Student: What are we starting from, and how does it sit?

The target, a CENP-V/GFA domain-containing protein from an Actinomycetes bacterium: MARSVAHRHSPGAAAVRSCRAAGWRARGRIAWAMSTLEGHCMCGNVRYTVDDGTDPLMTVVCHCTVCQRQSGAPFSLNVVLPEATVHVSGPTVGEYETTSEETSTPVQRRFCTNCGSPILSVLGSMPGIVAIKAGTLADKSGLEPTAEVWARSKQAWVETNDDLGVFQTGFRTD

The starting 73-residue minibinder: QLSEEELDEKADELVKRLKEKFPDIKIFRAIASSAFGKNEELPYLFLIELNGEYATVQGPREEVLEALRELAK

Predicted structure:
């Protein structure tokens, strides 16, 4: 029997305990702090970097129908990060805004206007948070998805890792 | 044995305590559903922000509630 890999890789009791001990500030640097998160679009015109020492907040599969249209696949894979840590540059950054039907908040979708690659989404329902489209990362080999969201829109023929938490819709503000 | 509704009520109480203790805290929650899958082990997922620091808490209901309770202390 394998314990859930997603459970073991969640910011769990250790991360919470570190935050509580330091007035809930995060403690303990994760190995990825060696600055390996960066990426670019298919043609290379649009590039991004993530500040050193920034851990992904989570890696999630999204089944919503807009993500299906945006990716051209049955879902998108998203690396969720604080917006302030992500720096996008290049001559062909495009923006397209959609509105979340569930929350009535804007989602600004950034992509390359030359090659079409989706790059990231700025989430109005989660101010200060962006979702990088994981396929644009230079190195995707260490990604550890922990959840799938918008499962109500999941295509019946799609199989994902059994270890993922399964959520009916997306995130909501408490 | 507590129902999902009762556990969600406990989570709501803890969120309220966190907001009282930390007025600037931001808390986001993904809504689990047994209707669409194998969510027996990982039904809760919270993203929490305070003063530019972030924590993601995901796992079984009781473990996540304990983590929220510890954070609220």
């Amino acid at each position: 029997m394998a314990r859930s890999v997603a459970h073991r890789h969640s910011p769990g009791a250790a991360a919470v305990r570190s935050c509580r001990a330091a007035g809930w500030r995060a403690r303990g640097r994760i190995a990825w702090a060696m600055s390996t998160l960066e990426g670019h679009c298919m043609c290379g015109n649009v590039r991004y970097t993530v500040d050193d020492g920034t851990d992904p907040l989570m890696t999630v599969v999204c089944h919503c129908t807009v993500c299906q249209r945006q990716s051209g696949a049955p879902f998108s894979l998203n690396v969720v990060l604080p917006e302030a840590t992500v720096h996008v540059s290049g001559p062909t950054v495009g923006e397209y805004e959609t509105t979340s039907e569930e929350t009535s908040t804007p989602v600004q979708r950034r992509f390359c206007t030359n090659c079409g690659s989706p790059i990231l989404s700025v989430l109005g329902s989660m101010p200060g948070i962006v979702a990088i489209k994981a396929g644009t990362l230079a190195d995707k080999s260490g990604l550890e998805p922990t959840a799938e969201v918008w499962a109500r829109s999941k295509q019946a023929w799609v199989e994902t890792n059994d270890d993922l938490g399964v959520f009916q819709t997306g995130f909501r503000t408490d | 044995q507590l129902s999902e509704e009762e556990l969600d009520e406990k989570a709501d109480e803890l969120v309220k305590r966190l907001k009282e203790k930390f007025p600037d805290i931001k808390i986001f929650r993904a809504i689990a559903s047994s209707a669409f899958g194998k969510n027996e082990e990982l039904p809760y997922l919270f993203l929490i922000e305070l003063n530019g620091e972030y924590a993601t808490v995901q796992g079984p209901r009781e473990e996540v509630l304990e983590a929220l309770r510890e954070l609220a202390k």

Tutor: The binder's first strand pairs with the target's tail, between Gln168 and Asp174. Binder Phe28, Ala30 and Leu45 cover target Phe171, while binder Leu47 and Tyr54 meet target Leu57 and Ile129. All structures here are computed, so every binding effect is a prediction, not a measurement.

Student: Binder loop residues Ala32 and Phe36 touch target Phe167 and Ala151, Arg152 and Gln168, respectively. Is A32L+F36L favourable?

Tutor: Unfavourable, the prediction says. Leu32 only grazes the target, and Leu36 settles on target Val166 instead. Lost aromatic packing may contribute.

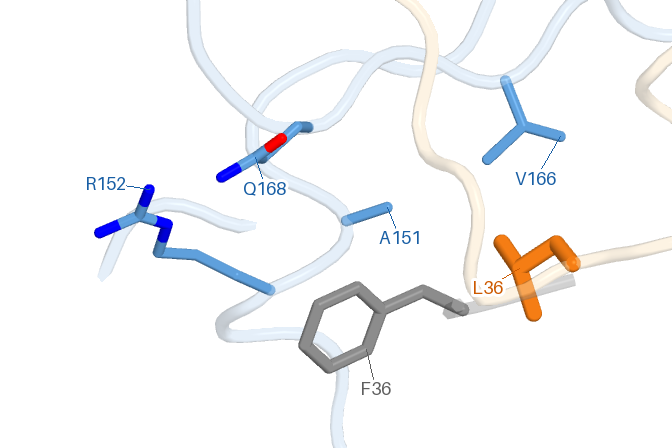
F36L near target Arg152, Val166 and Gln168, with the old side chain gray, the new orange and the target blue. Each close-up shows one of several predicted models, with close polar atoms joined by dashes; some don't hold up in repeat predictions, and the text doesn't count them.

Student: Binder Pro43 and Tyr44 brush target Phe167. Does P43M+Y44W make binding less effective?

Tutor: Yes, predicted binding weakens. The binder shifts, but both larger side chains still only brush Phe167, leaving the loss unexplained.

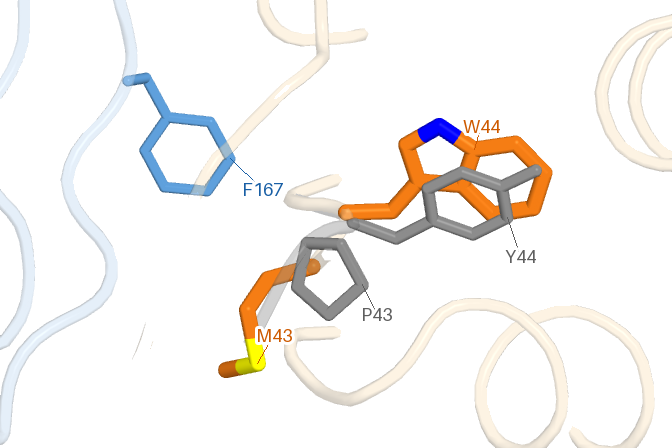
P43M+Y44W beside target Phe167.

Student: Binder Leu47 contacts target Leu57, Met126 and Ile129; Ile48 and Ala67 have no lasting partners. Does binding survive L47V+I48Y+A67Y?

Tutor: Yes, about intact in the model. Val47 keeps only Met126, while Tyr67 reaches target Trp24, perhaps compensating.

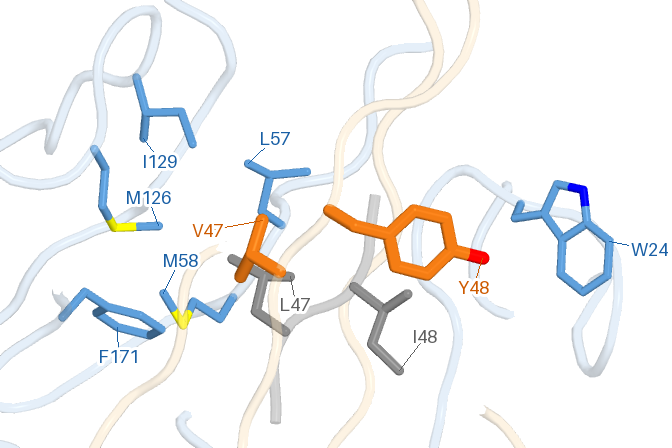
L47V+I48Y with target Trp24, Leu57, Met126 and Ile129.

Student: Binder Phe28 rests against target Met126, Pro127, Phe171 and Thr173, and Ala32 against Phe167. Does F28Q+A32R at least match the baseline?

Tutor: No, it is predicted to fall short. Gln28 hydrogen-bonds to target Ser125 but leaves Pro127 and Thr173; Arg32 hardly engages. A polar bond may poorly replace a ring on this largely nonpolar patch.

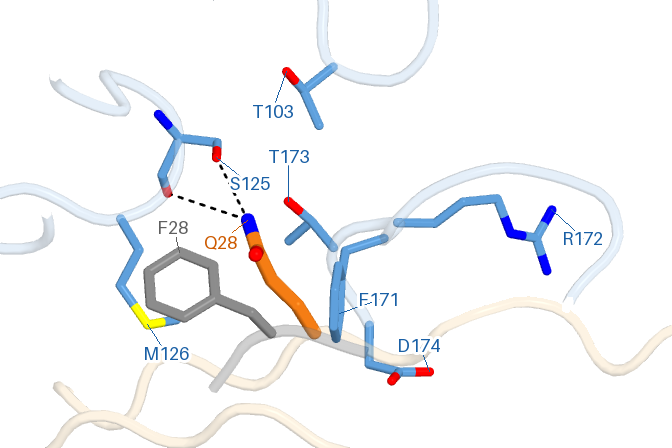
F28Q with target Ser125, Met126 and Phe171.

Student: Binder Arg29 pairs with target Arg172's backbone and salt-bridges Asp174, Ile31 pairs with target Gln168, and Gly59 touches nothing. How does R29F+I31L+G59A fare?

Tutor: Unfavourably, as modelled. Phe29 and Leu31 find nonpolar contacts, but those backbone bonds and the salt bridge disappear, suggesting the strand pairing unravels.

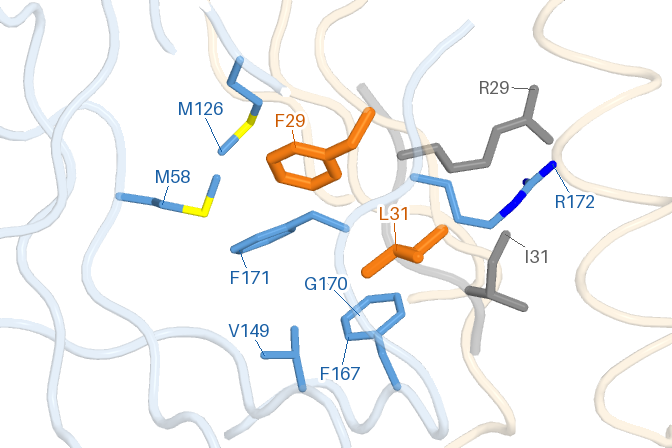
R29F+I31L with target Met126, Phe167 and Arg172.

Student: With binder Ile31 bonded to target Gln168 and Pro43 skimming Phe167, does I31D+P43Q make binding less effective?

Tutor: No, it is predicted to be more effective, and this becomes the baseline. Asp31 bonds to target Thr169 and Gly170 and salt-bridges Arg172, while Gln43 rests on Phe167. Aspartate plausibly suits those polar neighbours, though either substitution could be responsible.

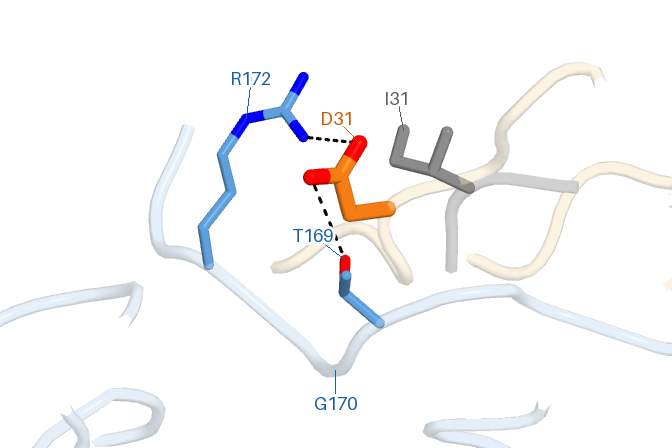
I31D with target Thr169, Gly170 and Arg172.

Student: Binder Gln58 hydrogen-bonds to target Thr146, Ala32 skims Phe167, and Gly52 is free. Does binding survive A32V+G52A+Q58E?

Tutor: No, predicted binding weakens greatly. Val32 loses contact and Glu58 scarcely reaches Thr146. Glutamate lacks glutamine's hydrogen-bond donor, which may matter.

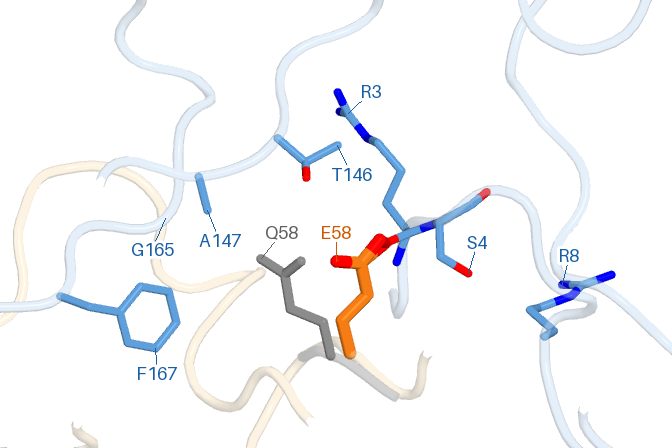
Q58E near target Thr146 and Ala147.

Student: Binder Asp31 engages target Thr169, Gly170 and Arg172, and Phe36 now touches Val166. Does D31P+F36Y hold the baseline's level?

Tutor: Yes, it is expected to roughly match, so the baseline stays. Pro31 nestles against Thr169 and Gly170, and Tyr36 makes only glancing contacts. The salt bridge seems dispensable here, perhaps because proline's rigidity compensates.

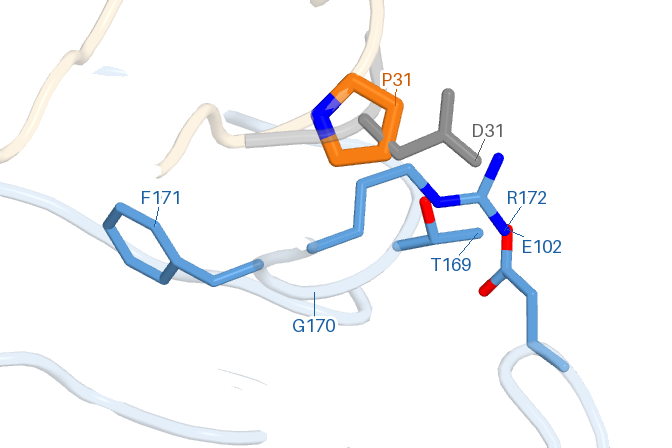
D31P with target Thr169, Gly170 and Arg172.

Student: Asp31 has those same partners, binder Leu47 touches target Leu57, Met58, Met126 and Ile129, and Leu50 touches nothing. Is D31A+L47M+L50M favourable?

Tutor: Strongly unfavourable in the prediction. Ala31 touches only target Phe167, Met47 only Met126 and Phe171, and backbone bonds to target Asp174 vanish. Alanine offers neither polarity nor rigidity, though the methionines may share the blame.

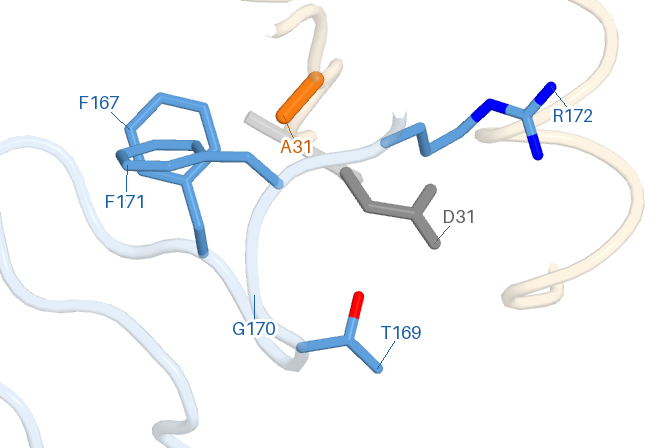
D31A with target Phe167, Thr169 and Arg172.

Student: Binder Phe28 covers target Met126, Pro127 and Thr173; Glu70 has no partner. Does F28L+E70R reduce binding?

Tutor: Yes, sharply, by prediction. Leu28 retains only Met126, and neighbouring Arg29 loses its backbone bond to target Arg172. A broad ring may help seat the strand.

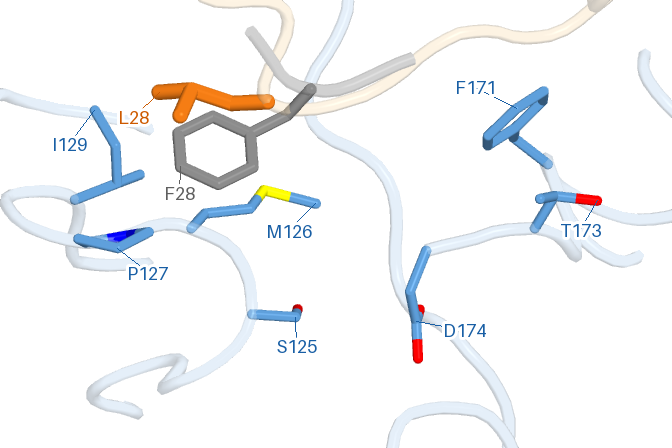
F28L with target Met126, Pro127 and Thr173.

Student: Binder Ala30 sits on target Phe167 and Phe171, while Phe22 is unengaged. Does binding come through F22W+A30E intact?

Tutor: No, modelled binding weakens. Trp22 reaches target Gly12, and Glu30 bonds to target Thr169 and Gly170 as Asp31 loses its bonds there. Burying charge beside phenylalanines is probably costly.

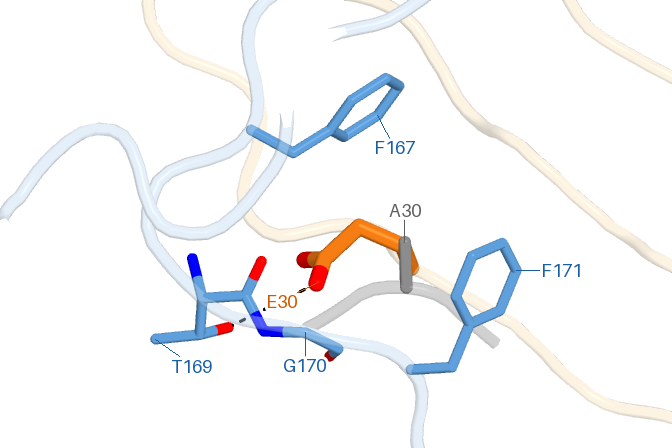
A30E with target Phe167, Thr169, Gly170 and Phe171.

Student: Binder Phe28 still covers target Met126, Pro127 and Thr173, and Ala32 and Tyr44 skim Phe167. Does F28Y+A32G+Y44F reach the baseline?

Tutor: Yes, and it is predicted to surpass it, becoming the new baseline. Tyr28 keeps the ring's contacts and Phe44 stays peripheral. Binder Gly32 and Ser34 gain backbone bonds to target Gln168 and Val166. Glycine may let the pairing extend, though its effect isn't isolated.

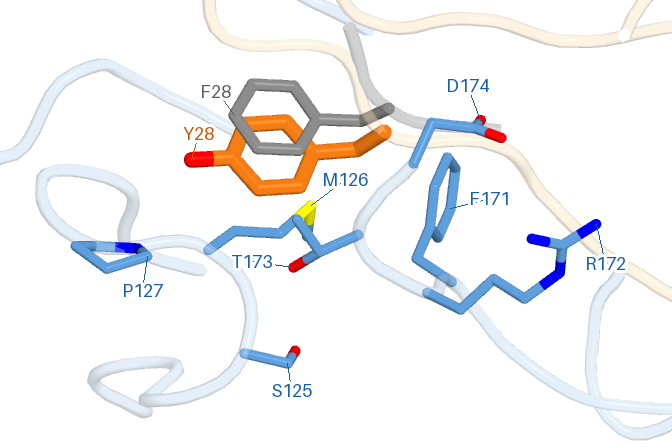
F28Y with target Met126, Pro127 and Thr173.

Student: Binder Val15 touches target Asp174, and Ala30 touches Phe167 and Phe171. Is V15Y+A30M favourable or unfavourable?

Tutor: Neither; it looks neutral in the model, and the baseline stands. Met30 adds target Val149 and Gly170, but Tyr15 barely reaches Asp174, and binder Lys19 and Ile27 lose their bonds to it. Gains and losses may cancel.

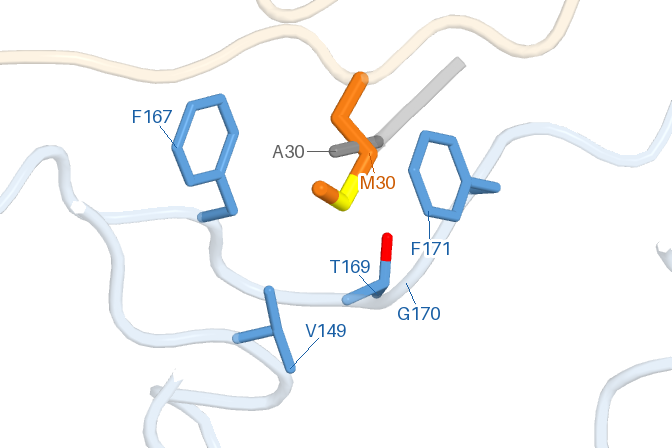
A30M with target Val149, Phe167 and Phe171.

Student: Neither binder Leu42 nor Glu63 now holds a target contact. Does L42G+E63D make binding less effective?

Tutor: No, predicted binding improves, and both substitutions join the baseline. Neither new residue touches the target, yet binder Lys38 and Asn39 gain bonds to the backbone of target Asp162 and Asp163. Glycine may free that binder loop to settle.

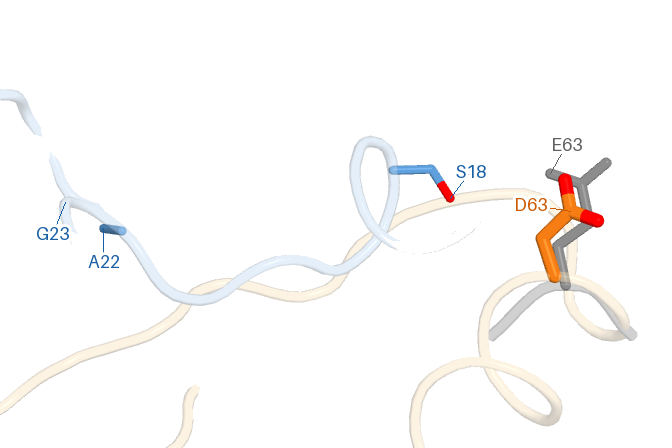
E63D near target Ser18, Ala22 and Gly23.

Student: Binder Tyr28 lies on target Met126 and Thr173, and Gln58 bonds to Thr146's backbone and side chain. Does binding survive Y28F+Q58E?

Tutor: No, it is expected to weaken greatly. Phe28 packs much as tyrosine does. Glu58 touches target Arg25 and keeps a bond to Thr146, but not to its backbone. Both variants containing Q58E fare badly, implicating the lost amide.

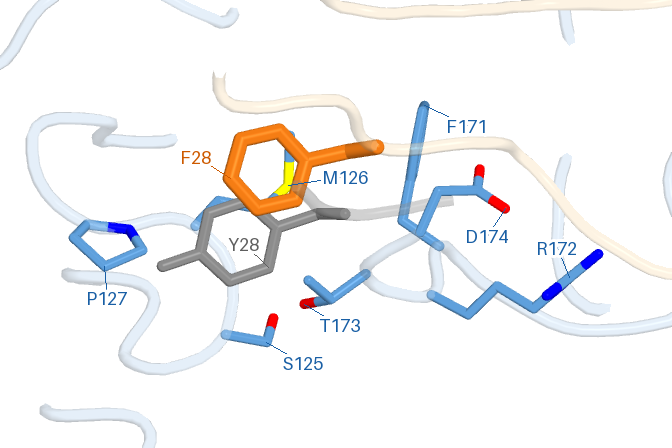
Y28F with target Met126, Pro127 and Thr173.

Student: Tyr28 has those same contacts, and binder Asp31 bonds along target Gln168 to Gly170 and salt-bridges Arg172. Does Y28K+D31E meet the baseline?

Tutor: No, it falls far short in the prediction. No reliable bound arrangement emerges, so the contacts are unknown. Losing the ring or lengthening the acid could each disrupt the strand.

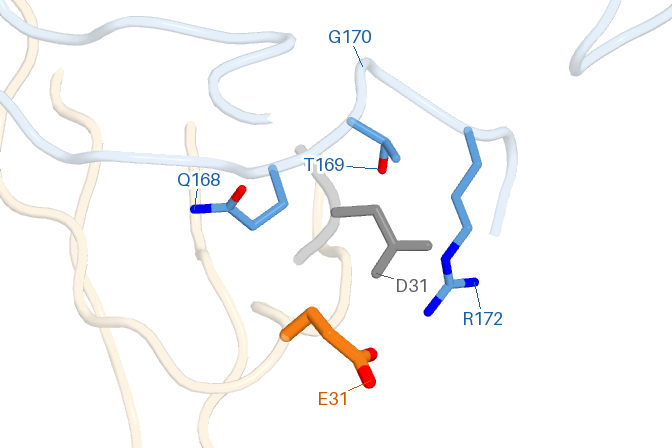
D31E, laid onto the earlier design's pose, with target Gln168, Thr169, Gly170 and Arg172.

Student: Which design comes out best?

Tutor: The one carrying F28Y+I31D+A32G+L42G+P43Q+Y44F+E63D, which has a confidently modelled interface and is predicted to bind far better than the start.

Its sequence: QLSEEELDEKADELVKRLKEKFPDIKIYRADGSSAFGKNEEGQFLFLIELNGEYATVQGPREDVLEALRELAK

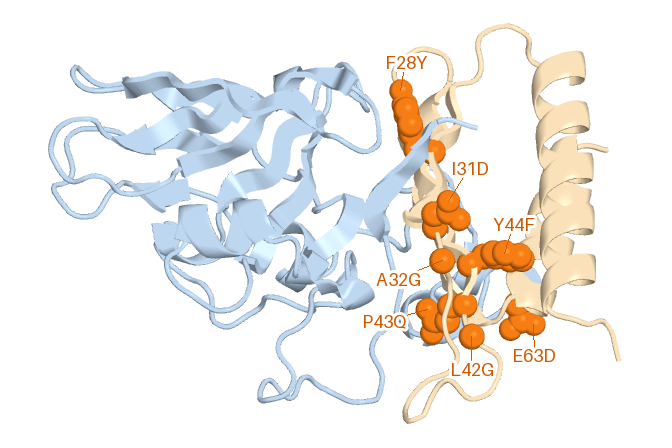
The final complex, target pale blue and binder pale orange, with side chains that differ from the start as orange spheres.

Student: So what does this target want?

Tutor: The predictions favour extended backbone pairing along its tail, from Asp162 to Asp174. On the binder, they favour an aromatic at 28 against target Met126, arginine at 29 for target Asp174, and an uncharged residue at 30 over target Phe167 and Phe171. Position 31 suits aspartate, with proline apparently tolerated, and glycine appears helpful at 32 and 42. Binder Leu45, Leu47 and Tyr54 supply nonpolar packing, and Gln58 offers an amide to target Thr146.

Although substitutions come in groups, which blurs individual blame, the predictions argue against nonaromatic residues at 28, larger side chains at 32, glutamate at 30 or 58, and new packing that costs the strand its backbone bonds.